Client: The target is a bacterial cold shock domain-containing protein, with this sequence: MQNSRKTGAVKFFNATKGYGFIIDDDTKNDVFVHVSDLSDPRMKNTLRSGDFVTFEIKDGKKGIKAVNVKNH

The starting binder is an antibody Fv, numbered sequentially along each chain: VH: QVQLQQSGPELVRPGVSVKISCKGSGYTYTNTWIHWVKQSHAESLEWIGVISLSNGETNYNQKFKDKATMTVDISSSTAYLELARLTSEDSAIYYCARLLSYGGILKYWGQGTLVTVSS VL: DIVMTQTPKFLLVSAGDKVTITCKASQSVDFMLTWYQQKPGQSPKLLIYYASNRGTGVPDRFTGSGYGTDFTFTISTVQAEDLAVYFCQQSDDVSVTFGGGTKVEIK

Backbone model:
């Protein structure tokens, strides 16, 4: 069971389309993030490329995504 | 360096079943689900279904529910596709694939397994 | 199931031509639209995901656009090595659906 908190940097976040990617510090892979999975919805307008974030991985049949995404 | 290695080509008679394998190797950058795709000719890709390498949970395209059975050996990270009561319509290349990211983005493809059903 | 209608089915072009391929979905897939290239004898290769994002190492001449039901894939200046079948693909909660493919040949 994978429930550990991970760290990464925002690759980009498109506020208009409501999605972006986080570069996972451990794997160096891009991890999808949807605006609904930001812990604070106001982050959609303030996230910038390179911002440090923490998150959890959800692994489902549609793929891997970041959930509970927080600044710092 | 995610790799999916499929079993070799199969030449079989009508009415027989065949079981093909897909073994994952390398570091897992993607989710734990293996997709199966049928290609009966150059312009025909059909999704068969998906199976979890972690717990064996499946989701089938209804078109293939009576034809295909997906299984997994969790300890070896190997997925299997069994095709029953083969006819000439089952002659195809069968691919396994894994996702790049959320949204069904199939980045990592096996080399394909040619199944030929001789009349 | 969502039906993906891909046109045209065949293009015969000269090197340097612009290639345009379209996919229409029977219902909205938002931006969840993927384009693949399959060269003869090879497995499909990811080109474009989320309608407009190029995969790693994919040349700039390959672009995608669209949202909802209408999607376009373009090769701005086709090269001989682009001879392939191109597929669009959507994924929703219950299924994966491919377009019928477009065979591109270079004369």
């Amino acid at each position: 069971m994978q429930n550990s908190r991970k760290t990464g940097a925002v690759k980009f976040f498109n506020a208009t389309k409501g999605y972006g990617f986080i570069i996972d510090d451990d794997t160096k892979n891009d991890v999808f993030v949807h605006v609904s999975d930001l812990s604070d919805p106001r982050m959609k307008n303030t996230l910038r490329s390179g911002d440090f974030v923490t998150f959890e991985i959800k692994d489902g049949k549609k793929g891997i995504k970041a959930v509970n995404v927080k600044n710092h | 360096q995610v790799q999916l290695q499929q079993s070799g080509p199969e030449l079989v008679r009508p009415g027989v079943s065949v079981k093909i394998s897909c073994k994952g190797s390398g570091y897992t950058y993607t989710n734990t689900w293996i997709h199966w795709v049928k290609q009966s000719h150059a312009e025909s890709l059909e999704w068969i279904g998906v199976i979890s390498l972690s717990n064996g949970e499946t989701n089938y395209n209804q078109k293939f529910k009576d034809k295909a059975t997906m299984t997994v050996d969790i300890s070896s990270s190997t997925a299997y596709l069994e095709l029953a009561r083969l006819t000439s319509e089952d002659s195809a290349i069968y691919y396994c694939a894994r996702l790049l990211s959320y949204g069904g983005i199939l980045k990592y493809w096996g080399q394909g397994t040619l199944v030929t059903v001789s009349s | 199931d969502i039906v993906m209608t891909q046109t045209p089915k065949f293009l015969l072009v000269s090197a340097g031509d612009k290639v345009t391929i379209t996919c229409k979905a029977s219902q909205s897939v938002d931006f969840m639209l993927t384009w693949y290239q399959q060269k003869p004898g090879q497995s499909p290769k990811l080109l474009i995901y989320y309608a407009s994002n190029r995969g790693t190492g994919v040349p700039d001449r390959f672009t995608g656009s669209g949202y909802g039901t209408d999607f376009t894939f373009t090769i701005s200046t086709v090269q001989a090595e682009d001879l392939a079948v191109y597929f669009c693909q959507q994924s929703d909660d219950v299924s994966v659906t491919f377009g019928g493919g477009t065979k591109v040949e270079i004369k």

Where does it sit?

Consultant: Every structure and effect here is computed, not measured. The target site spans strand residues Y19, F21, N29, F32, H34, D59, I64 and K65, plus loop residues K17 and G60 to G63. Initially, light-chain F31, M32, Y49 and Y50 cover the target's aromatic patch of Y19, F21 and F32, while heavy-chain CDR-H1 and CDR-H3 hold its G60–G63 loop. Each mutant is compared with the incumbent, the best design so far.

Client: What is the net effect of heavy-chain L99->I / light-chain Y50->N?

Consultant: A predicted net loss in binding, so the starting design stays. L99 in CDR-H3 lies against target K62, and Y50 in CDR-L2 against target Y19, F21 and F32. The mutant cannot be placed reliably, so its contacts are unknown. A small, polar asparagine seems a poor cover for those rings, but the isoleucine may also contribute.

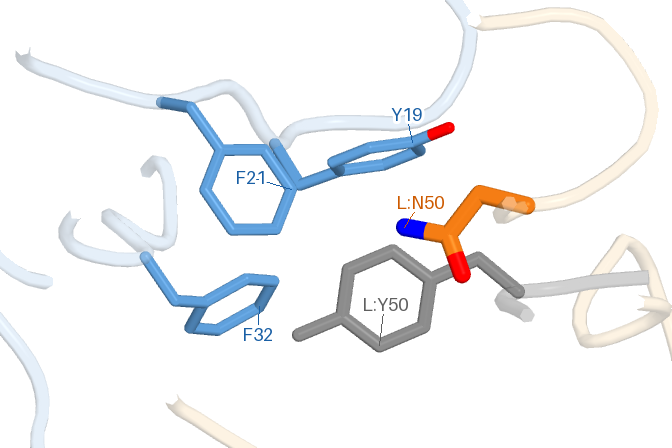
Light-chain Y50->N beside target Y19, F21 and F32, with the old side chain gray, the new one orange and target residues blue. Each close-up shows one of several predicted models, with close polar atoms joined by dashes; a bond that most other predictions lack is treated as absent in the text.

Client: Does light-chain M32->Y / D92->Y make the association less stable?

Consultant: No, it is predicted to become more stable, and this mutant becomes the incumbent. In CDR-L1, M32 rests on target F32, whereas Y32 only grazes F32 and H34. In CDR-L3, D92 brushes target K62, while Y92 hydrogen-bonds to it through the backbone. Elsewhere, heavy-chain W33 bonds to target D59, light-chain N53 bonds to target Y19, and light-chain V94 meets target K61, though heavy-chain L99 leaves K62. The gain may reflect this broader resettling, and neither tyrosine can be credited alone.

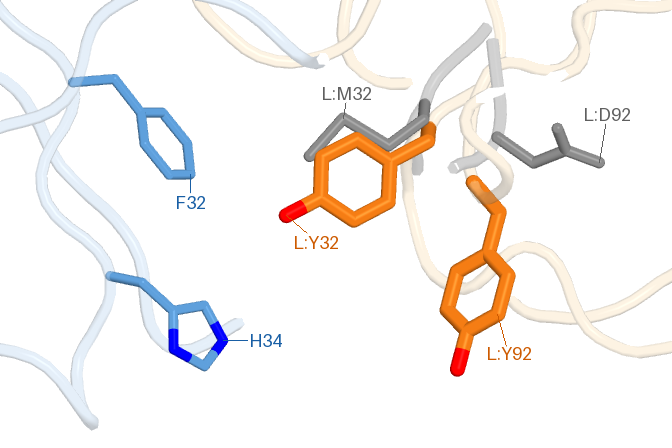
Light-chain M32->Y / D92->Y, with target F32 and H34.

Client: Weaker or stronger with heavy-chain Y29->L / light-chain S91->G?

Consultant: Stronger, by prediction, and both mutations are kept. In the incumbent, Y29 of CDR-H1 has no consistent target contact, and leucine just reaches target N29. Position 91 in CDR-L3 skims target K62 either way. However, heavy-chain Y102 gains a hydrogen bond to K62, and light-chain Y32 settles against target F32. Perhaps the smaller residues let their neighbors fit better.

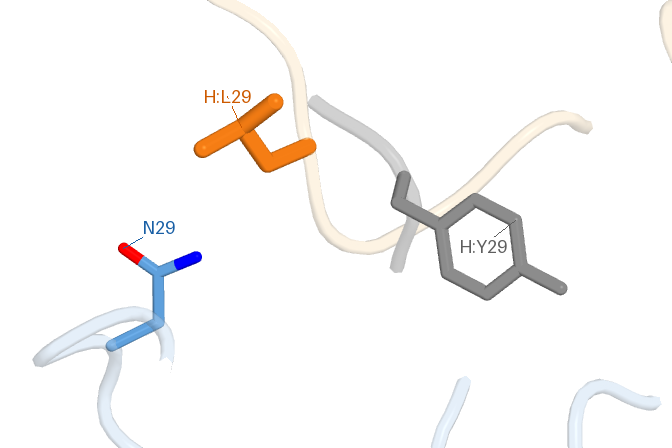
Heavy-chain Y29->L near target N29.

Client: What's the verdict on heavy-chain Y27->V / Y102->F?

Consultant: Indifferent: no real change is predicted, and the incumbent stands. Neither residue at 27 in CDR-H1 engages the target steadily. At 102 in CDR-H3, phenylalanine keeps tyrosine's contacts with target F32 and K62 through K65 but loses the hydrogen bond to K62, suggesting that the hydroxyl is dispensable.

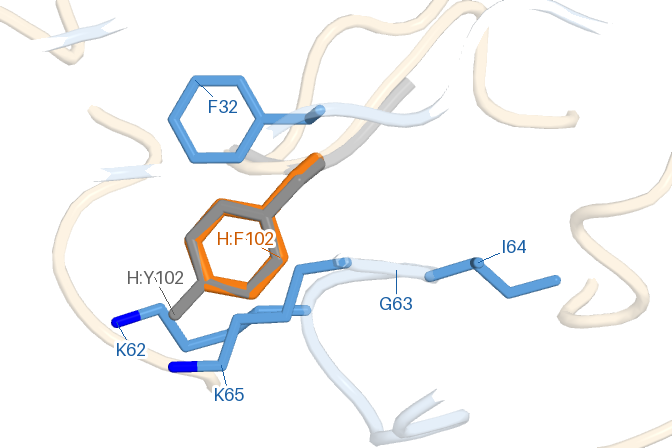
Heavy-chain Y102->F among target F32, K62, G63, I64 and K65.

Client: Does heavy-chain T30->N / light-chain Y92->W strengthen or weaken the complex?

Consultant: Neither, as modelled, so neither mutation is kept. Position 30 in CDR-H1 trades glancing contacts with target N29 and I64 for an equally faint one with D59. Tryptophan at 92 retains the bond to target K62, understandably, since it uses the backbone.

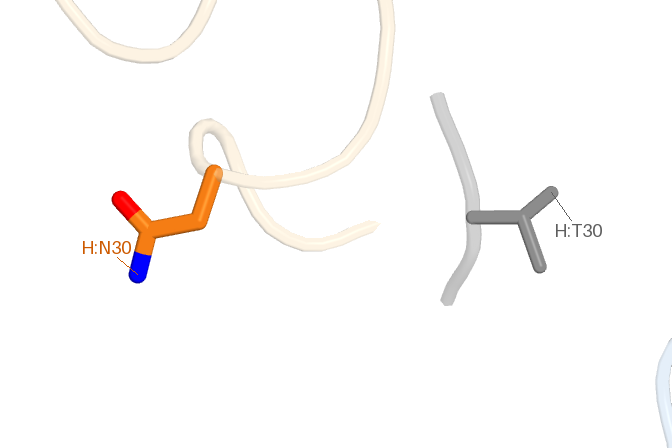
Heavy-chain T30->N, with the old binder overlaid on the new pose and no target residue near enough to draw.

Client: What is the net effect of heavy-chain Y102->A / light-chain Y50->F?

Consultant: No net effect on predicted binding, and the incumbent remains. F50 covers the same target rings as tyrosine. A102 keeps only target F32 and G63, while heavy-chain E57 loses its salt bridge to target K61 and heavy-chain G103 its backbone bond to K62. But heavy-chain S101 gains hydrogen bonds to the backbone of target F32 and I64, which may compensate. Even the ring at 102 appears replaceable in this setting.

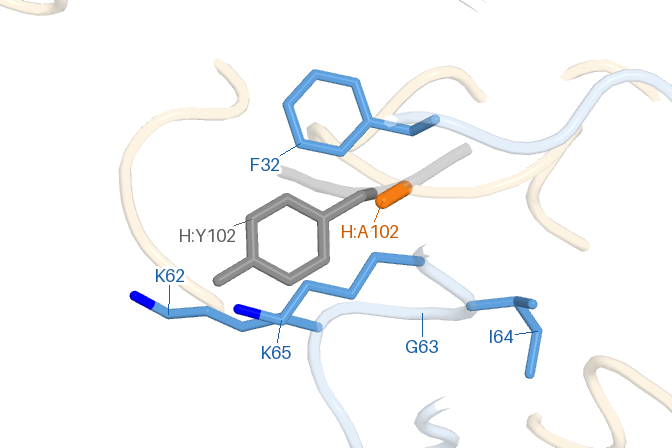
Heavy-chain Y102->A, with target F32, K62, G63, I64 and K65.

Client: Does heavy-chain G104->F make the association less stable?

Consultant: Yes, it is predicted to be less stable, so glycine stays. This CDR-H3 glycine hardly meets target K62. Phenylalanine presses against K61 and K62 and makes a backbone bond with K62, yet heavy-chain E57 stops resting against K61 and heavy-chain Y102 loses its bond to K62. The added bulk probably disturbs how its neighbors hold the loop.

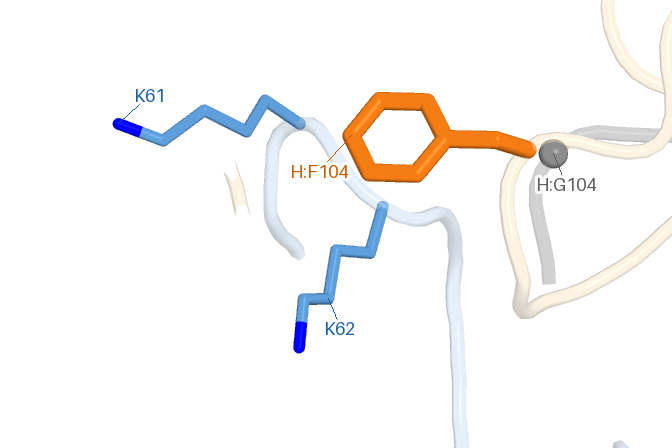
Heavy-chain G104->F beside target K61 and K62.

Client: Weaker or stronger with heavy-chain G103->A / light-chain Y50->F?

Consultant: Neither, in the prediction, so the incumbent is unchanged. A103 in CDR-H3 preserves the backbone bond with target K62, and F50 again covers the aromatic patch. Heavy-chain T28 picks up target T27 and N29, and heavy-chain S101 bonds to target F32's backbone. Against that, heavy-chain N59 leaves target K61, heavy-chain Y102 drops its K62 bond, and light-chain Y32 slips off F32. These shifts seem to cancel.

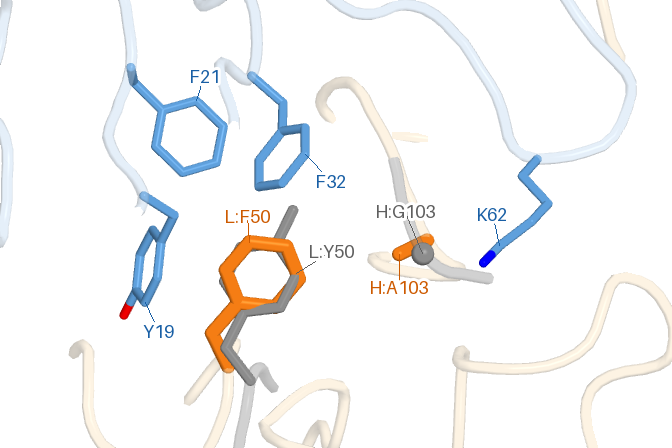
Light-chain Y50->F and heavy-chain G103->A, with target Y19, F21, F32 and K62.

Client: What's the verdict on heavy-chain G104->Q / light-chain D93->N?

Consultant: Unfavorable: weaker predicted binding, and the mutant is dropped. Glutamine goes beyond glycine's faint contact, lying against target K62 and bonding to K61's backbone. Position 93 in CDR-L3 only skims K62, before and after. The contacts don't explain the loss. Crowding at 104, or removing a negative charge near a lysine, could be responsible.

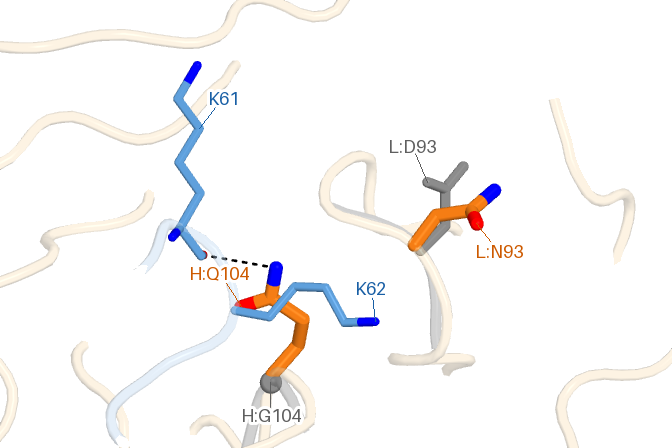
Heavy-chain G104->Q and light-chain D93->N near target K61 and K62.

Client: Does light-chain F31->V / Y92->D strengthen or weaken the complex?

Consultant: It is predicted to weaken it, so the incumbent holds. F31 in CDR-L1 spans target Y19, F32 and H34, but valine reaches only Y19. Restoring aspartate at 92 keeps the backbone bond to target K62, and light-chain D30 gains a bond to target H34. Lost aromatic coverage is a plausible cause, though the mutations aren't separated.

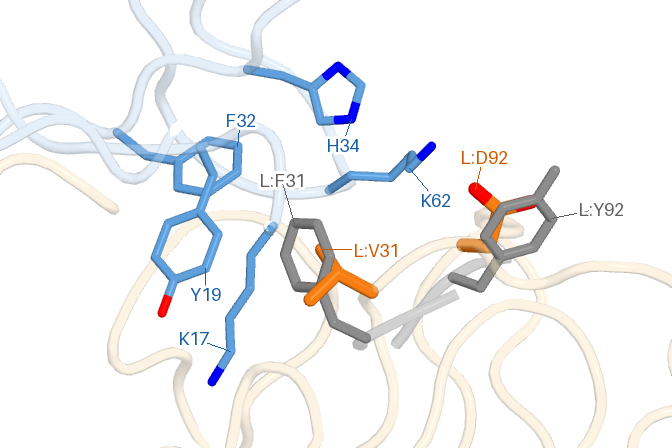
Light-chain F31->V / Y92->D, with target K17, Y19, F32, H34 and K62.

Client: What is the net effect of heavy-chain Y102->S / light-chain G91->Y?

Consultant: A large net loss in predicted binding, and neither is kept. Beforehand, Y102 lies along target F32 and K62 through K65, and G91 grazes K62. Afterward, no dependable arrangement emerges. Since alanine was tolerated at 102, losing the ring is an incomplete explanation. Serine's polarity may suit that spot poorly, or tyrosine at 91 may crowd the target's loop.

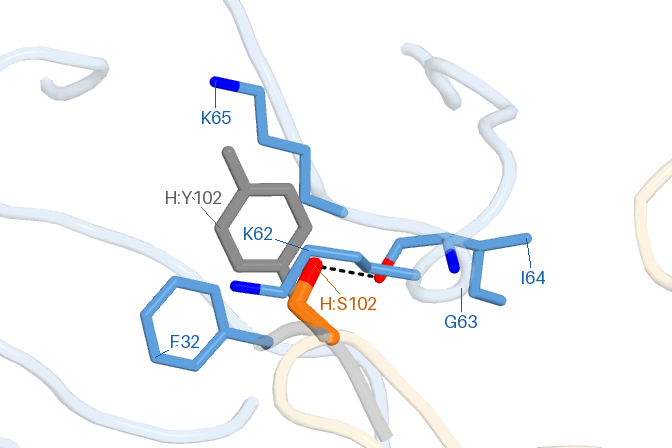
Heavy-chain Y102->S, with target F32, K62, G63, I64 and K65.

Client: Does heavy-chain S101->D / Y102->S make the association less stable?

Consultant: Yes, far less stable by prediction, and the incumbent stays. S101 in CDR-H3 rests against target F21, next to Y102's broad contact, but the mutant's position is too uncertain to read. Burying a carboxylate against a phenyl ring is generally costly. Serine at 102 is shared with the previous mutant, which makes it suspect without isolating it.

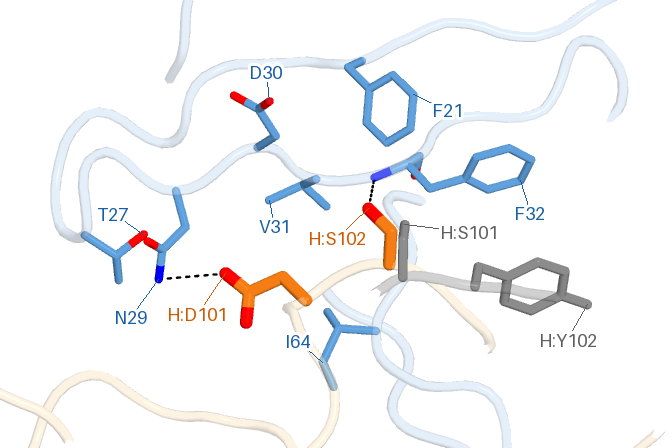
Heavy-chain S101->D / Y102->S, with target F21, T27, N29, D30, V31, F32 and I64.

Client: Weaker or stronger with light-chain S52->D?

Consultant: Stronger, as predicted, and this becomes the incumbent. S52 in CDR-L2 hydrogen-bonds to target K17, and aspartate turns that into a salt bridge. The mutation stands alone and other contacts are unchanged, so pairing a negative charge with that lysine is the likely reason.

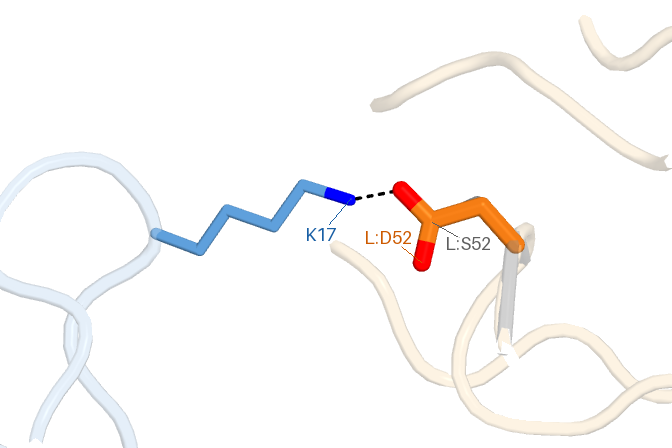
Light-chain S52->D beside target K17.

Client: What's the verdict on heavy-chain I34->M / G104->F?

Consultant: Unfavorable: binding is expected to weaken, so both are discarded. Position 34 in CDR-H1 makes no lasting target contact either way. F104 again engages target K61 and K62 more than glycine does, and heavy-chain L99 regains K62. However, heavy-chain W33 loses its bond to target G60's backbone, and heavy-chain E57 and light-chain V94 no longer rest against K61. This echoes G104->F alone: the ring seems to gain contacts at its neighbors' expense.

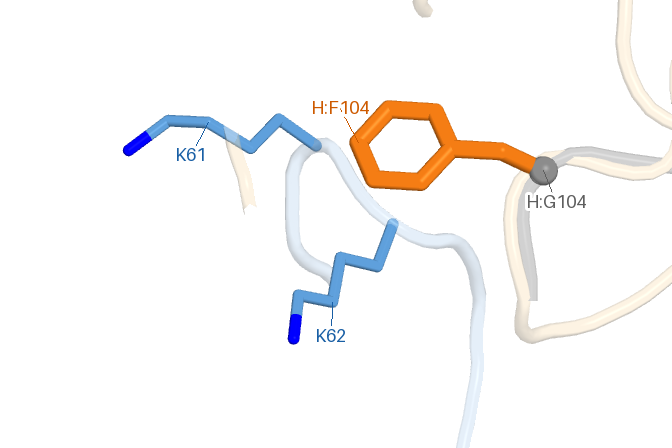
Heavy-chain G104->F, with target K61 and K62.

Client: Does light-chain Y50->A / D93->R strengthen or weaken the complex?

Consultant: The prediction is that it weakens it, and the incumbent remains. Alanine keeps target Y19 but gives up F21 and F32. Arginine, like aspartate, only brushes target K62, but brings a like charge near it. Heavy-chain N31 bonds to target G60's backbone and heavy-chain L99 meets K62 and G63, while heavy-chain Y102 leaves target I64. Either the uncovered rings or charge repulsion could account for the loss.

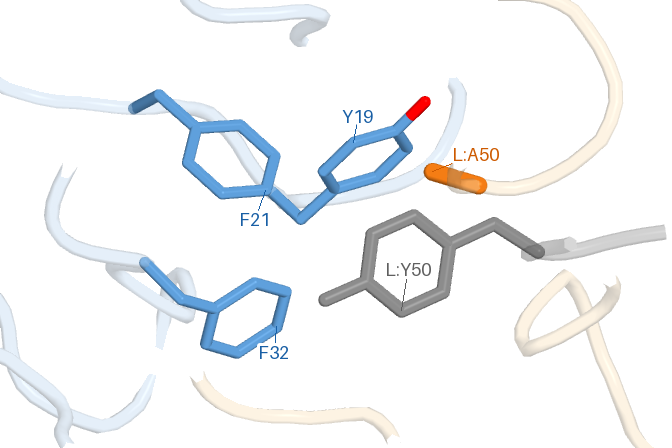
Light-chain Y50->A, with target Y19, F21 and F32.

Client: Which design is best overall?

Consultant: The one carrying heavy-chain Y29->L and light-chain M32->Y / S52->D / S91->G / D92->Y. Its predicted binding is far better than the starting design's, and its interface is modelled with confidence. Its sequence is: VH: QVQLQQSGPELVRPGVSVKISCKGSGYTLTNTWIHWVKQSHAESLEWIGVISLSNGETNYNQKFKDKATMTVDISSSTAYLELARLTSEDSAIYYCARLLSYGGILKYWGQGTLVTVSS VL: DIVMTQTPKFLLVSAGDKVTITCKASQSVDFYLTWYQQKPGQSPKLLIYYADNRGTGVPDRFTGSGYGTDFTFTISTVQAEDLAVYFCQQGYDVSVTFGGGTKVEIK

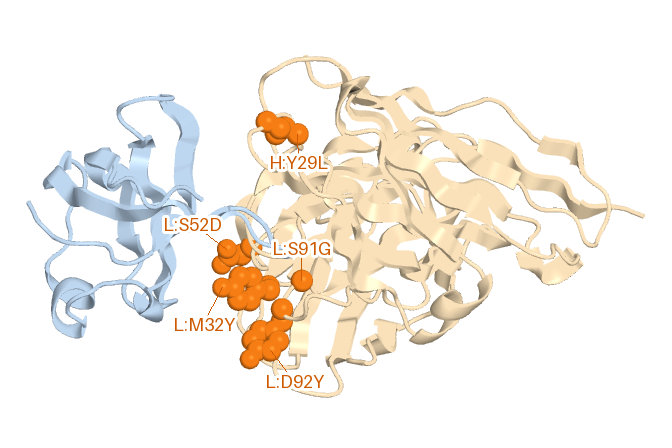
The whole final complex, with the target pale blue, the binder pale orange and side chains that differ from the start as orange spheres.

Client: What does this target want from a binder?

Consultant: The predictions favor aromatic cover for target Y19, F21, F32 and H34, supplied by light-chain F31, Y32 and Y50, with phenylalanine also acceptable at 50. They favor acidic partners for its lysines: light-chain D52 for K17, the only isolated gain, and heavy-chain E57 for K61.

The target's G60–G63 loop is held by heavy-chain W33 and Y102, light-chain V94, and backbone bonds from heavy-chain G103 and light-chain Y92. Heavy-chain 102 tolerates phenylalanine or alanine in the combinations tried, while glycine is favored at heavy-chain 104 and appears to suit light-chain 91.

The predictions argue most clearly against bulk at heavy-chain 104. Paired mutations also caution against shrinking light-chain 31 or 50, putting serine at heavy-chain 102 or aspartate at 101, enlarging light-chain 91, and removing the negative charge at light-chain 93.